The starting design is a 64-residue, three-helix minibinder directed at a bacterial peptidase A2 domain-containing protein.

Target sequence: MGTFRYPIVLYSPDRSRSVAIEALVDTGATYTWVPAPVLQGLGHQPSFRQRLRLADGTVIERDGTEVVVEIDGARRTTIIIFGDPGSEALLGAVTLEQFSLAPDPIARRLVPVVALMAGNKAVESFGIRQKRRGESCGSSTCGAIRSPSRRPRCDGR

Starting binder sequence: DPNNPWDLFREGLKAALKSGDDEEAFEEFFKRLEKMTGRKYSDEEKKQIKDTFMFFAKALKARQ

Predicted structure:
């Protein structure tokens, strides 16, 4: 069995707003499902119909859309199916594949698939070639320095 | 990247989709993984990798 809940963040279409939710992992769901009121509250609208085969062989259609989702700090756009109000959010296998994450039901967490094959728990940004080029980080020309000290003040308390 | 186990894993998944024989596709992938890494995997490690492979193989088949 091994289902467990895991935090994910959903972003609004323009990414200006987000909501953190708990989604069930390892349920056998192919696609990620989120209750429609949650998606609608973020301003998402259906953009396509998705044909889905249920466990009993029944084929249904549900509204779907693409949503930017954050899991453990990484962001990807993934298909999300509009679920019934009050239903559980489900984190589907397609989304996990896009993030290169696998469920570890014993540890009750998601782990990089590469870590399973390279010695377990060895975590690194495997497969990510994107430089951390953020713009030259505030030290750019605004006279600001690229400073770790640009931290305004303290968010830290 | 040919030294990337994830690329090898994805190639195995593609083979499973093409052949429909997930067990055979997994075993072929696993042989290549052992060669690539030079590791001997315990039965538990192999089972976890296999369970992950089957989890994704199911998902990919459902994406018509």

All structures and outcomes here come from prediction, and none has been measured.

The binder surrounds the target's M117 with P5 and F9 from helix 1, F29 and L33 from helix 2, and I49 from helix 3, while its loop residue Y41 hydrogen-bonds to that methionine's backbone. Along helix 3, Q48 and T52 rest on target L116, F55 and F56 cover the target patch of A93, L96, E97 and P103, and R63 reaches target Y31 and V94. On helix 1, W6 lies against target E97, S100 and V113, and R10 forms a salt bridge with the same glutamate. All substitutions below are in the binder.

## Round 1: L33T/T37I

With L33T/T37I in helix 2, the modelled interface deteriorates. L33 sits against target M117, whereas the shorter, more polar threonine only grazes it, and position 37 stays marginal as isoleucine. The binder shifts, losing contact between P5 and target M117 and the hydrogen bond from W6 to target S100. Thinner cover around the methionine is a plausible cause. The starting design remains the parent.

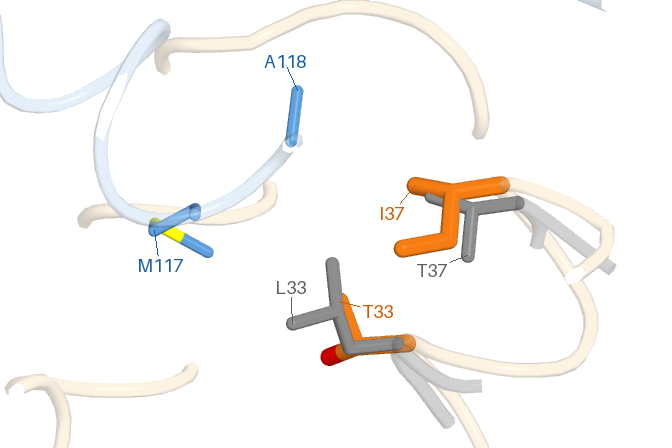
T37I and L33T near target M117 and A118, with the old binder overlaid on the new pose, old side chains gray, new ones orange and target residues blue. Dashes in these pictures mark polar contacts in a single prediction; the description keeps to bonds found in a majority of the models.

## Round 2: L33M/F55R

L33M/F55R makes the modelled interface deteriorate sharply, and the pair is dropped. No reliable pose emerges, so only the old contacts offer clues. F55 lies on target A93, L96 and P103, a nonpolar surface likely to suit a charged arginine poorly. Replacing L33 beside target M117 may also contribute.

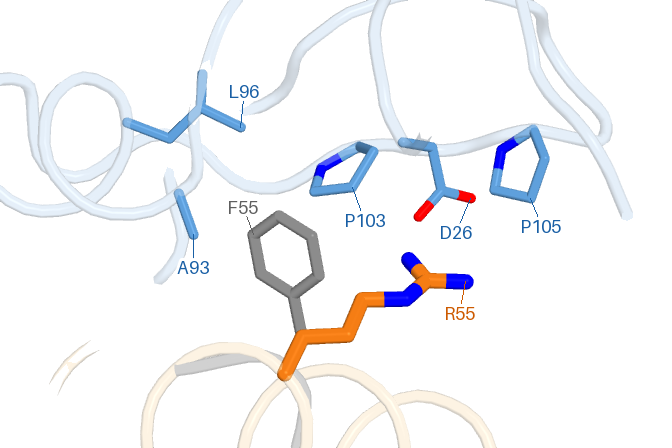
F55R, with the variant overlaid on the earlier pose, near target D26, A93, L96, P103 and P105.

## Round 3: S19T/L60R

With S19T/L60R, the modelled interface improves greatly. Position 19 in helix 1 has no lasting target contact before or after. In helix 3, the unengaged L60 becomes an arginine that forms a salt bridge with target E97, while the pose adjusts and the binder's R10 gives up its own bridge. Position 60 is probably the better place from which to pair with this charge, although the substitutions are not tested separately. This variant becomes the parent.

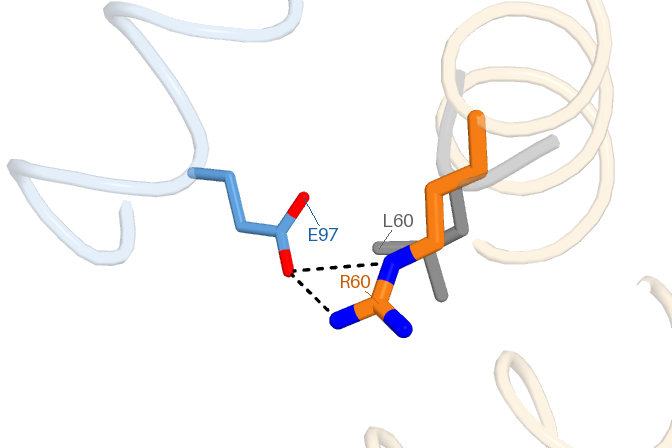
L60R beside target E97.

## Round 4: R39N/A59F

The modelled interface deteriorates severely under R39N/A59F, so the parent stays. In the loop, R39's contact with target G119 gives way to a hydrogen bond from N39 to the backbone of target A118. In helix 3, A59 only brushes target T30 and A93, while phenylalanine presses against both and against G28 and A29. The ring may wedge the helix out of place, since the pose changes and the binder's F56 leaves target A93.

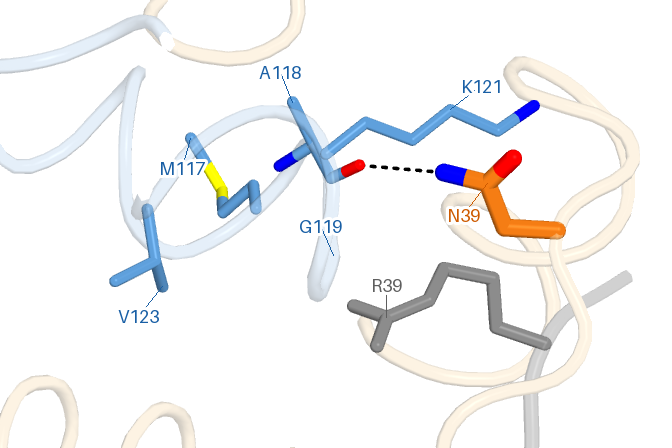
R39N near target M117, A118, G119 and K121.

## Round 5: Q48K/I49L

Q48K/I49L in helix 3 leaves the modelled interface essentially unchanged and is not carried forward. Q48 hydrogen-bonds to target D104 and K121 and leans on target L116; lysine replaces these contacts with a salt bridge to D104. Leucine at 49 meets target L116 and M117 just as isoleucine does. Both look like even chemical trades, despite a shift in pose.

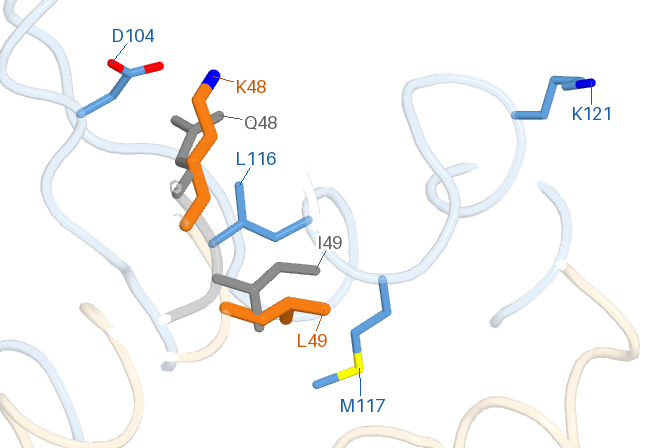
Q48K and I49L with target D104, L116, M117 and K121.

## Round 6: P5S/R39G

After P5S/R39G, the modelled interface holds about level, and the parent is kept. Serine preserves proline's contact with target M117, while glycine loses the loop's contact with target G119. In the adjusted pose, the binder's P2 reaches target V114. The arginine at 39 appears dispensable, though the added contact could mask a cost.

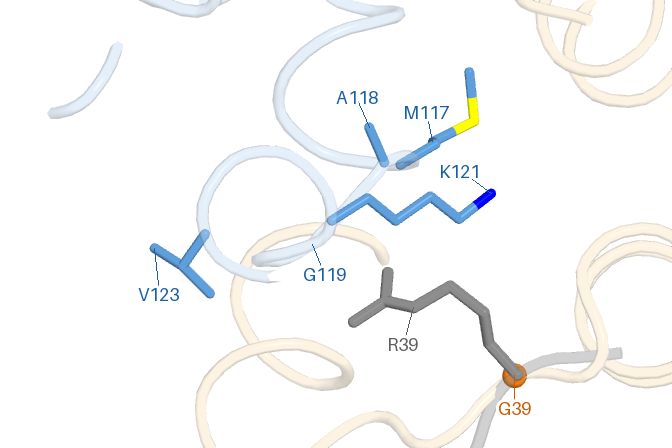
R39G near target M117, A118, G119 and K121.

## Round 7: R10K/F56Y

R10K/F56Y causes the modelled interface to deteriorate markedly and is discarded. Position 10 only skims target E97 with either side chain. Tyrosine at 56 retains phenylalanine's contacts with target A93, L96 and E97 and adds hydrogen bonds to the target backbone at L96, E97 and L101. These contacts do not explain the loss. One possibility is that burying a hydroxyl here costs more than its hydrogen bonds return.

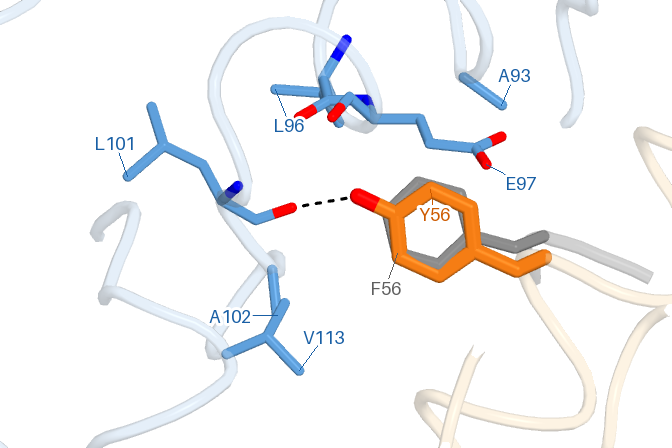
F56Y among target A93, L96, E97, L101 and V113.

## Round 8: W6A/L33Y

With W6A/L33Y, the modelled interface deteriorates steeply, and the parent stands. The variant cannot be placed on the target with confidence. Alanine removes the broad ring that covers target E97, S100 and V113, and tyrosine puts a larger side chain where leucine meets target M117. Lost packing, crowding or both could be responsible.

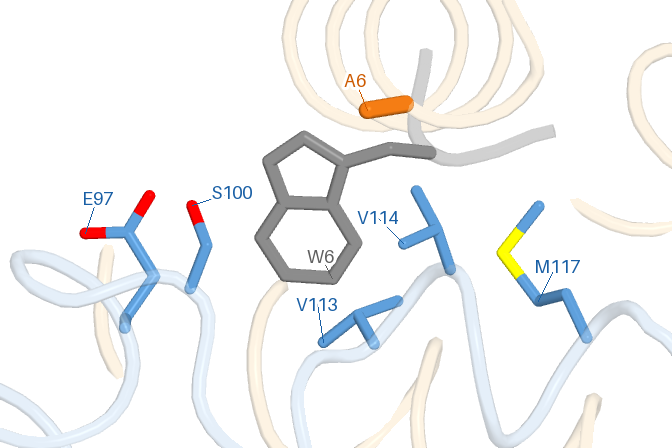
W6A with target E97, S100, V113, V114 and M117.

## Round 9: L13N/I49L

The modelled interface deteriorates with L13N/I49L, which is set aside. L49 again keeps contact with target L116 and M117, and its tolerance in round 5 points suspicion toward position 13. There, asparagine loses only a faint contact with target E97 as the pose shifts. That seems too little to explain the result, but asparagine is a poorer helix former than leucine and may unsettle helix 1.

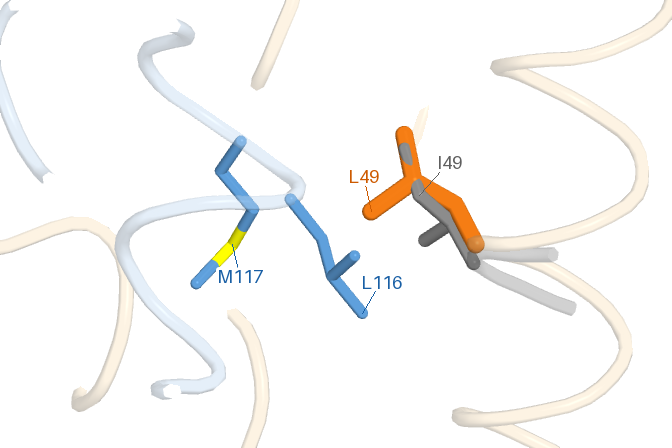
I49L beside target L116 and M117.

## Round 10: E45Q/T52A

E45Q/T52A in helix 3 makes no appreciable difference to the modelled interface, so the parent continues. T52 rests on target A102 and L116, which alanine scarcely reaches. Position 45 goes from no stable contact to brushing target G119 and N120. The threonine's packing seems to contribute little.

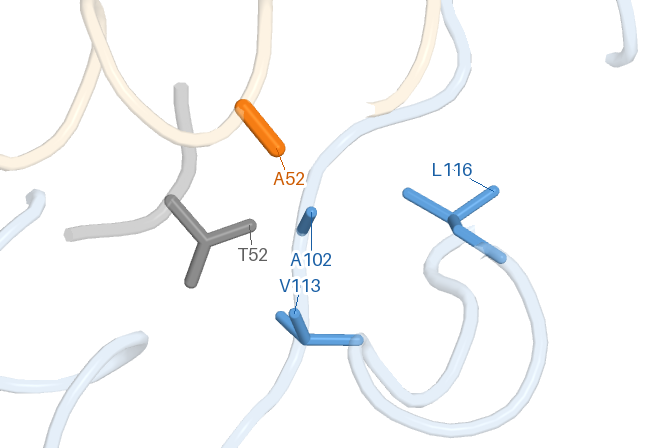
T52A near target A102, V113 and L116.

## Round 11: F9W/Q48H

Under F9W/Q48H the modelled interface deteriorates, and neither substitution is kept. Tryptophan contacts target V113 and M117, as F9 does. Histidine lies against target D104 and L116 and bonds to the backbone of target P103, replacing glutamine's hydrogen bonds to D104 and K121. As the binder moves, W6 leaves target E97 and F56 leaves target A93. Extra bulk at 9 or altered bonding at 48 could each be the cause.

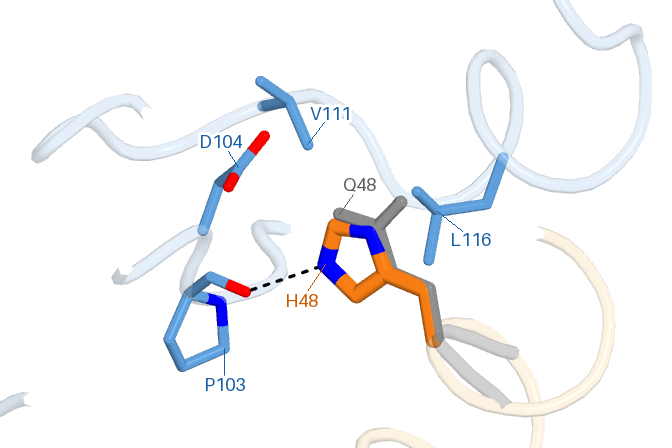
Q48H, with the old binder overlaid on the new pose, near target P103, D104, V111 and L116.

## Round 12: E44S/F56L

E44S/F56L makes the modelled interface deteriorate heavily, leaving the parent in place. Position 44 has no persistent target contact in either form, so position 56 is the likelier cause. Leucine still meets target A93 and E97 but loses L96. Together with round 7, this suggests a site that needs phenylalanine's reach without an added polar group.

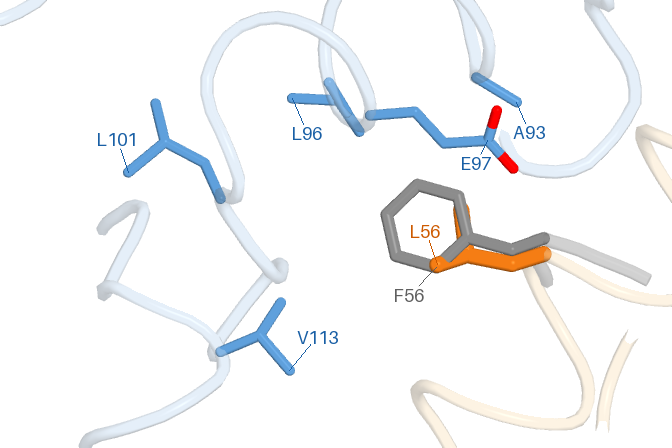
F56L among target A93, L96, E97, L101 and V113.

## Round 13: E44L/F55E

With E44L/F55E, the modelled interface deteriorates and the variant is dropped. Position 44 remains unengaged. Glutamate at 55 abandons target A93, L96 and P103 for T27, and the shifted binder brings A62 against target T30. As with arginine in round 2, a charged side chain seems a poor match for the nonpolar patch.

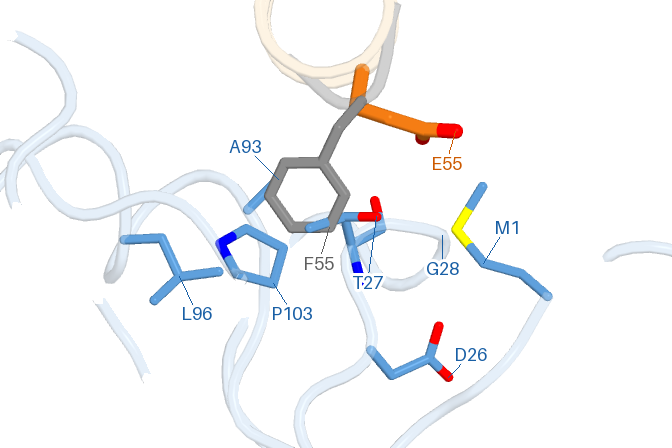
F55E near target D26, T27, A93, L96 and P103.

## Round 14: R60L/Q64L

The modelled interface deteriorates after R60L/Q64L, so the parent keeps its arginine. Leucine at 60 touches target V94 but cannot form the salt bridge with E97. The binder's last residue, previously free, now lies against target R51, L52, R53 and V59, while its R63 leaves target V94. The added packing apparently fails to replace the charge pair, supporting the reading of round 3.

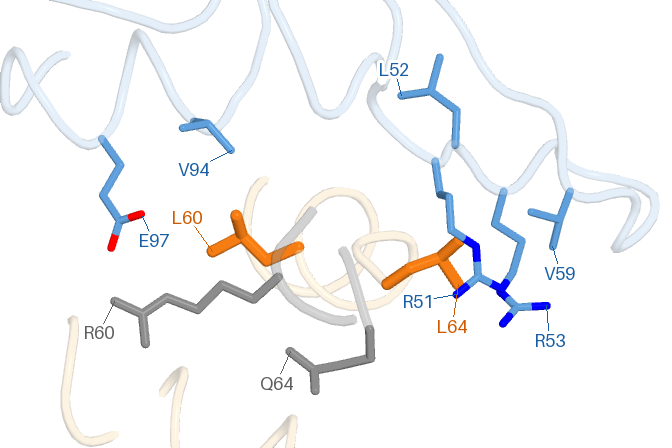
Q64L and R60L with target R51, L52, R53, V59, V94 and E97.

## Round 15: R39Q/E45Q

R39Q/E45Q leaves the modelled interface much as it is, and the parent is retained. Q39 trades arginine's packing against target G119 for glancing contacts from A118 to K121, and Q45 comes just within reach of target G119. In line with rounds 6 and 10, neither original charge appears necessary.

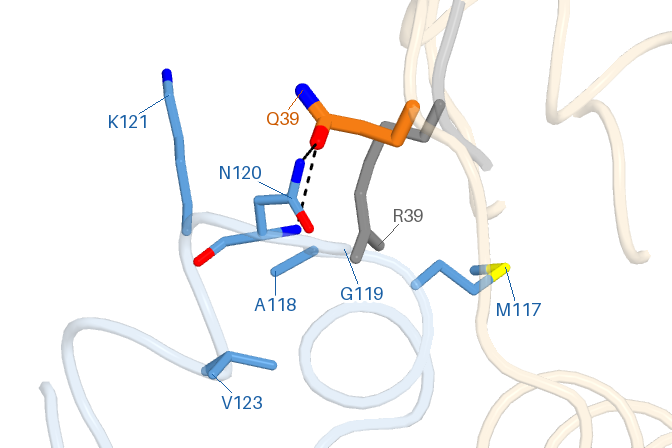
R39Q beside target A118, G119, N120 and K121.

## Round 16: Q48L/A59Y

With Q48L/A59Y, the modelled interface deteriorates sharply, and the pair is discarded. Leucine cannot make Q48's hydrogen bonds to target D104 and K121, and it also loses target L116. Tyrosine turns A59's light contact with target T30 and A93 into close packing. The binder's F56 again leaves target A93, echoing round 4 and suggesting that a ring at 59 displaces the helix. The losses at 48 may add to the cost.

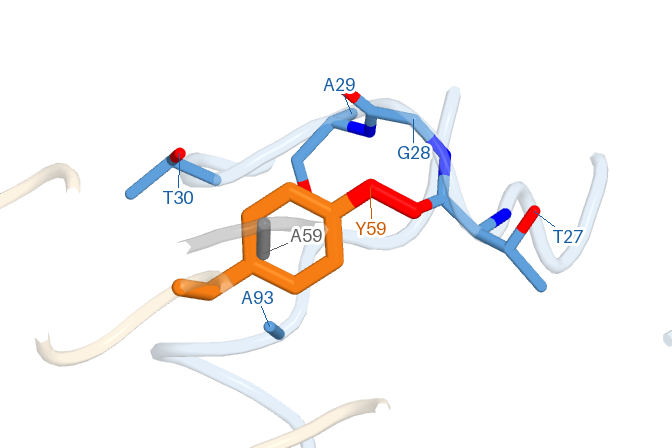
A59Y near target T27, G28, A29, T30 and A93.

## Round 17: A62L/R63M

A62L/R63M, at the end of helix 3, causes the modelled interface to deteriorate and is not adopted. Leucine firms up alanine's faint contact with target R53. Methionine retains target T30 and V94 but loses R63's contact with target Y31 and the salt bridge it makes to target E97 in the parent. The missing charge is a plausible cause, although the binder's P5 also slips off target M117.

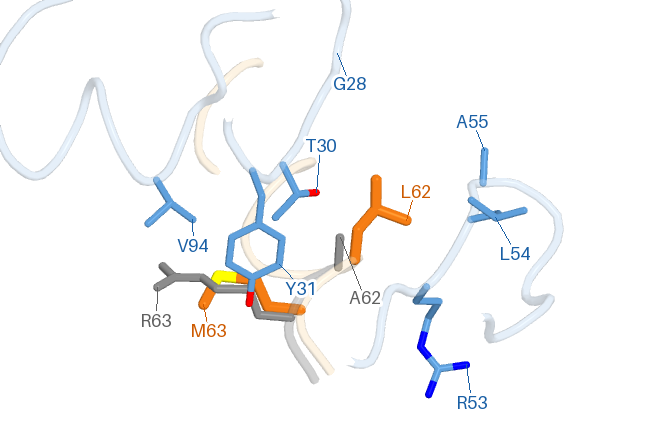
R63M and A62L with target T30, Y31, R53 and V94.

## Round 18: R39K/F55M

With R39K/F55M, the modelled interface improves, and both substitutions are carried forward. Methionine keeps phenylalanine's contacts with target A93, L96 and P103 and adds T27, perhaps because a flexible nonpolar chain follows this surface more closely. Lysine exchanges contact with target G119 for a hydrogen bond to the backbone of A118. Neither substitution can be credited alone. The binder's W6 leaves target E97 and its F56 leaves target A93, so those losses by themselves probably do not explain earlier setbacks.

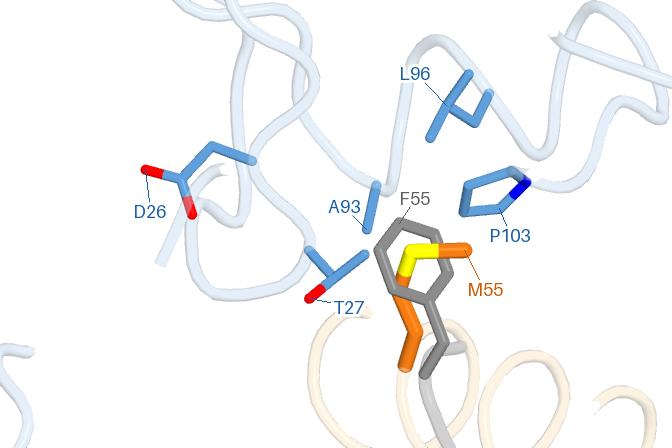
F55M among target D26, T27, A93, L96 and P103.

## The resulting design

The best design carries S19T/R39K/F55M/L60R. Its modelled interface is confidently predicted and greatly improved over the start.

Final binder sequence: DPNNPWDLFREGLKAALKTGDDEEAFEEFFKRLEKMTGKKYSDEEKKQIKDTFMMFAKARKARQ

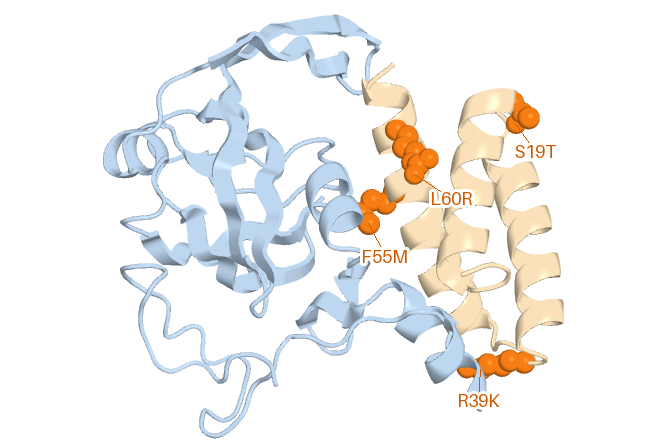
The whole final complex, with the target pale blue, the binder pale orange and side chains that differ from the start as orange spheres.

## What this target wants

The predictions favor a largely nonpolar enclosure for target M117, built from the binder's F9, F29, L33, Y41 and I49, with W6 covering target S100, V113 and V114 nearby. Over the patch around target L96, they favor phenylalanine at binder position 56 and a nonpolar residue at 55, methionine in the best design. Target E97 is best served by arginine at binder position 60, and R63 appears worth keeping too.

There seems to be more freedom at binder positions 5, 39, 45 and 52, while 48 accepts glutamine or lysine and 49 accepts isoleucine or leucine. The predictions disfavor variants with a charge at 55, tyrosine or leucine at 56, an aromatic ring at 59, or the tested replacements for W6, L13 and L33. Because the substitutions come in pairs, these preferences are inferences, best supported where different pairs point the same way.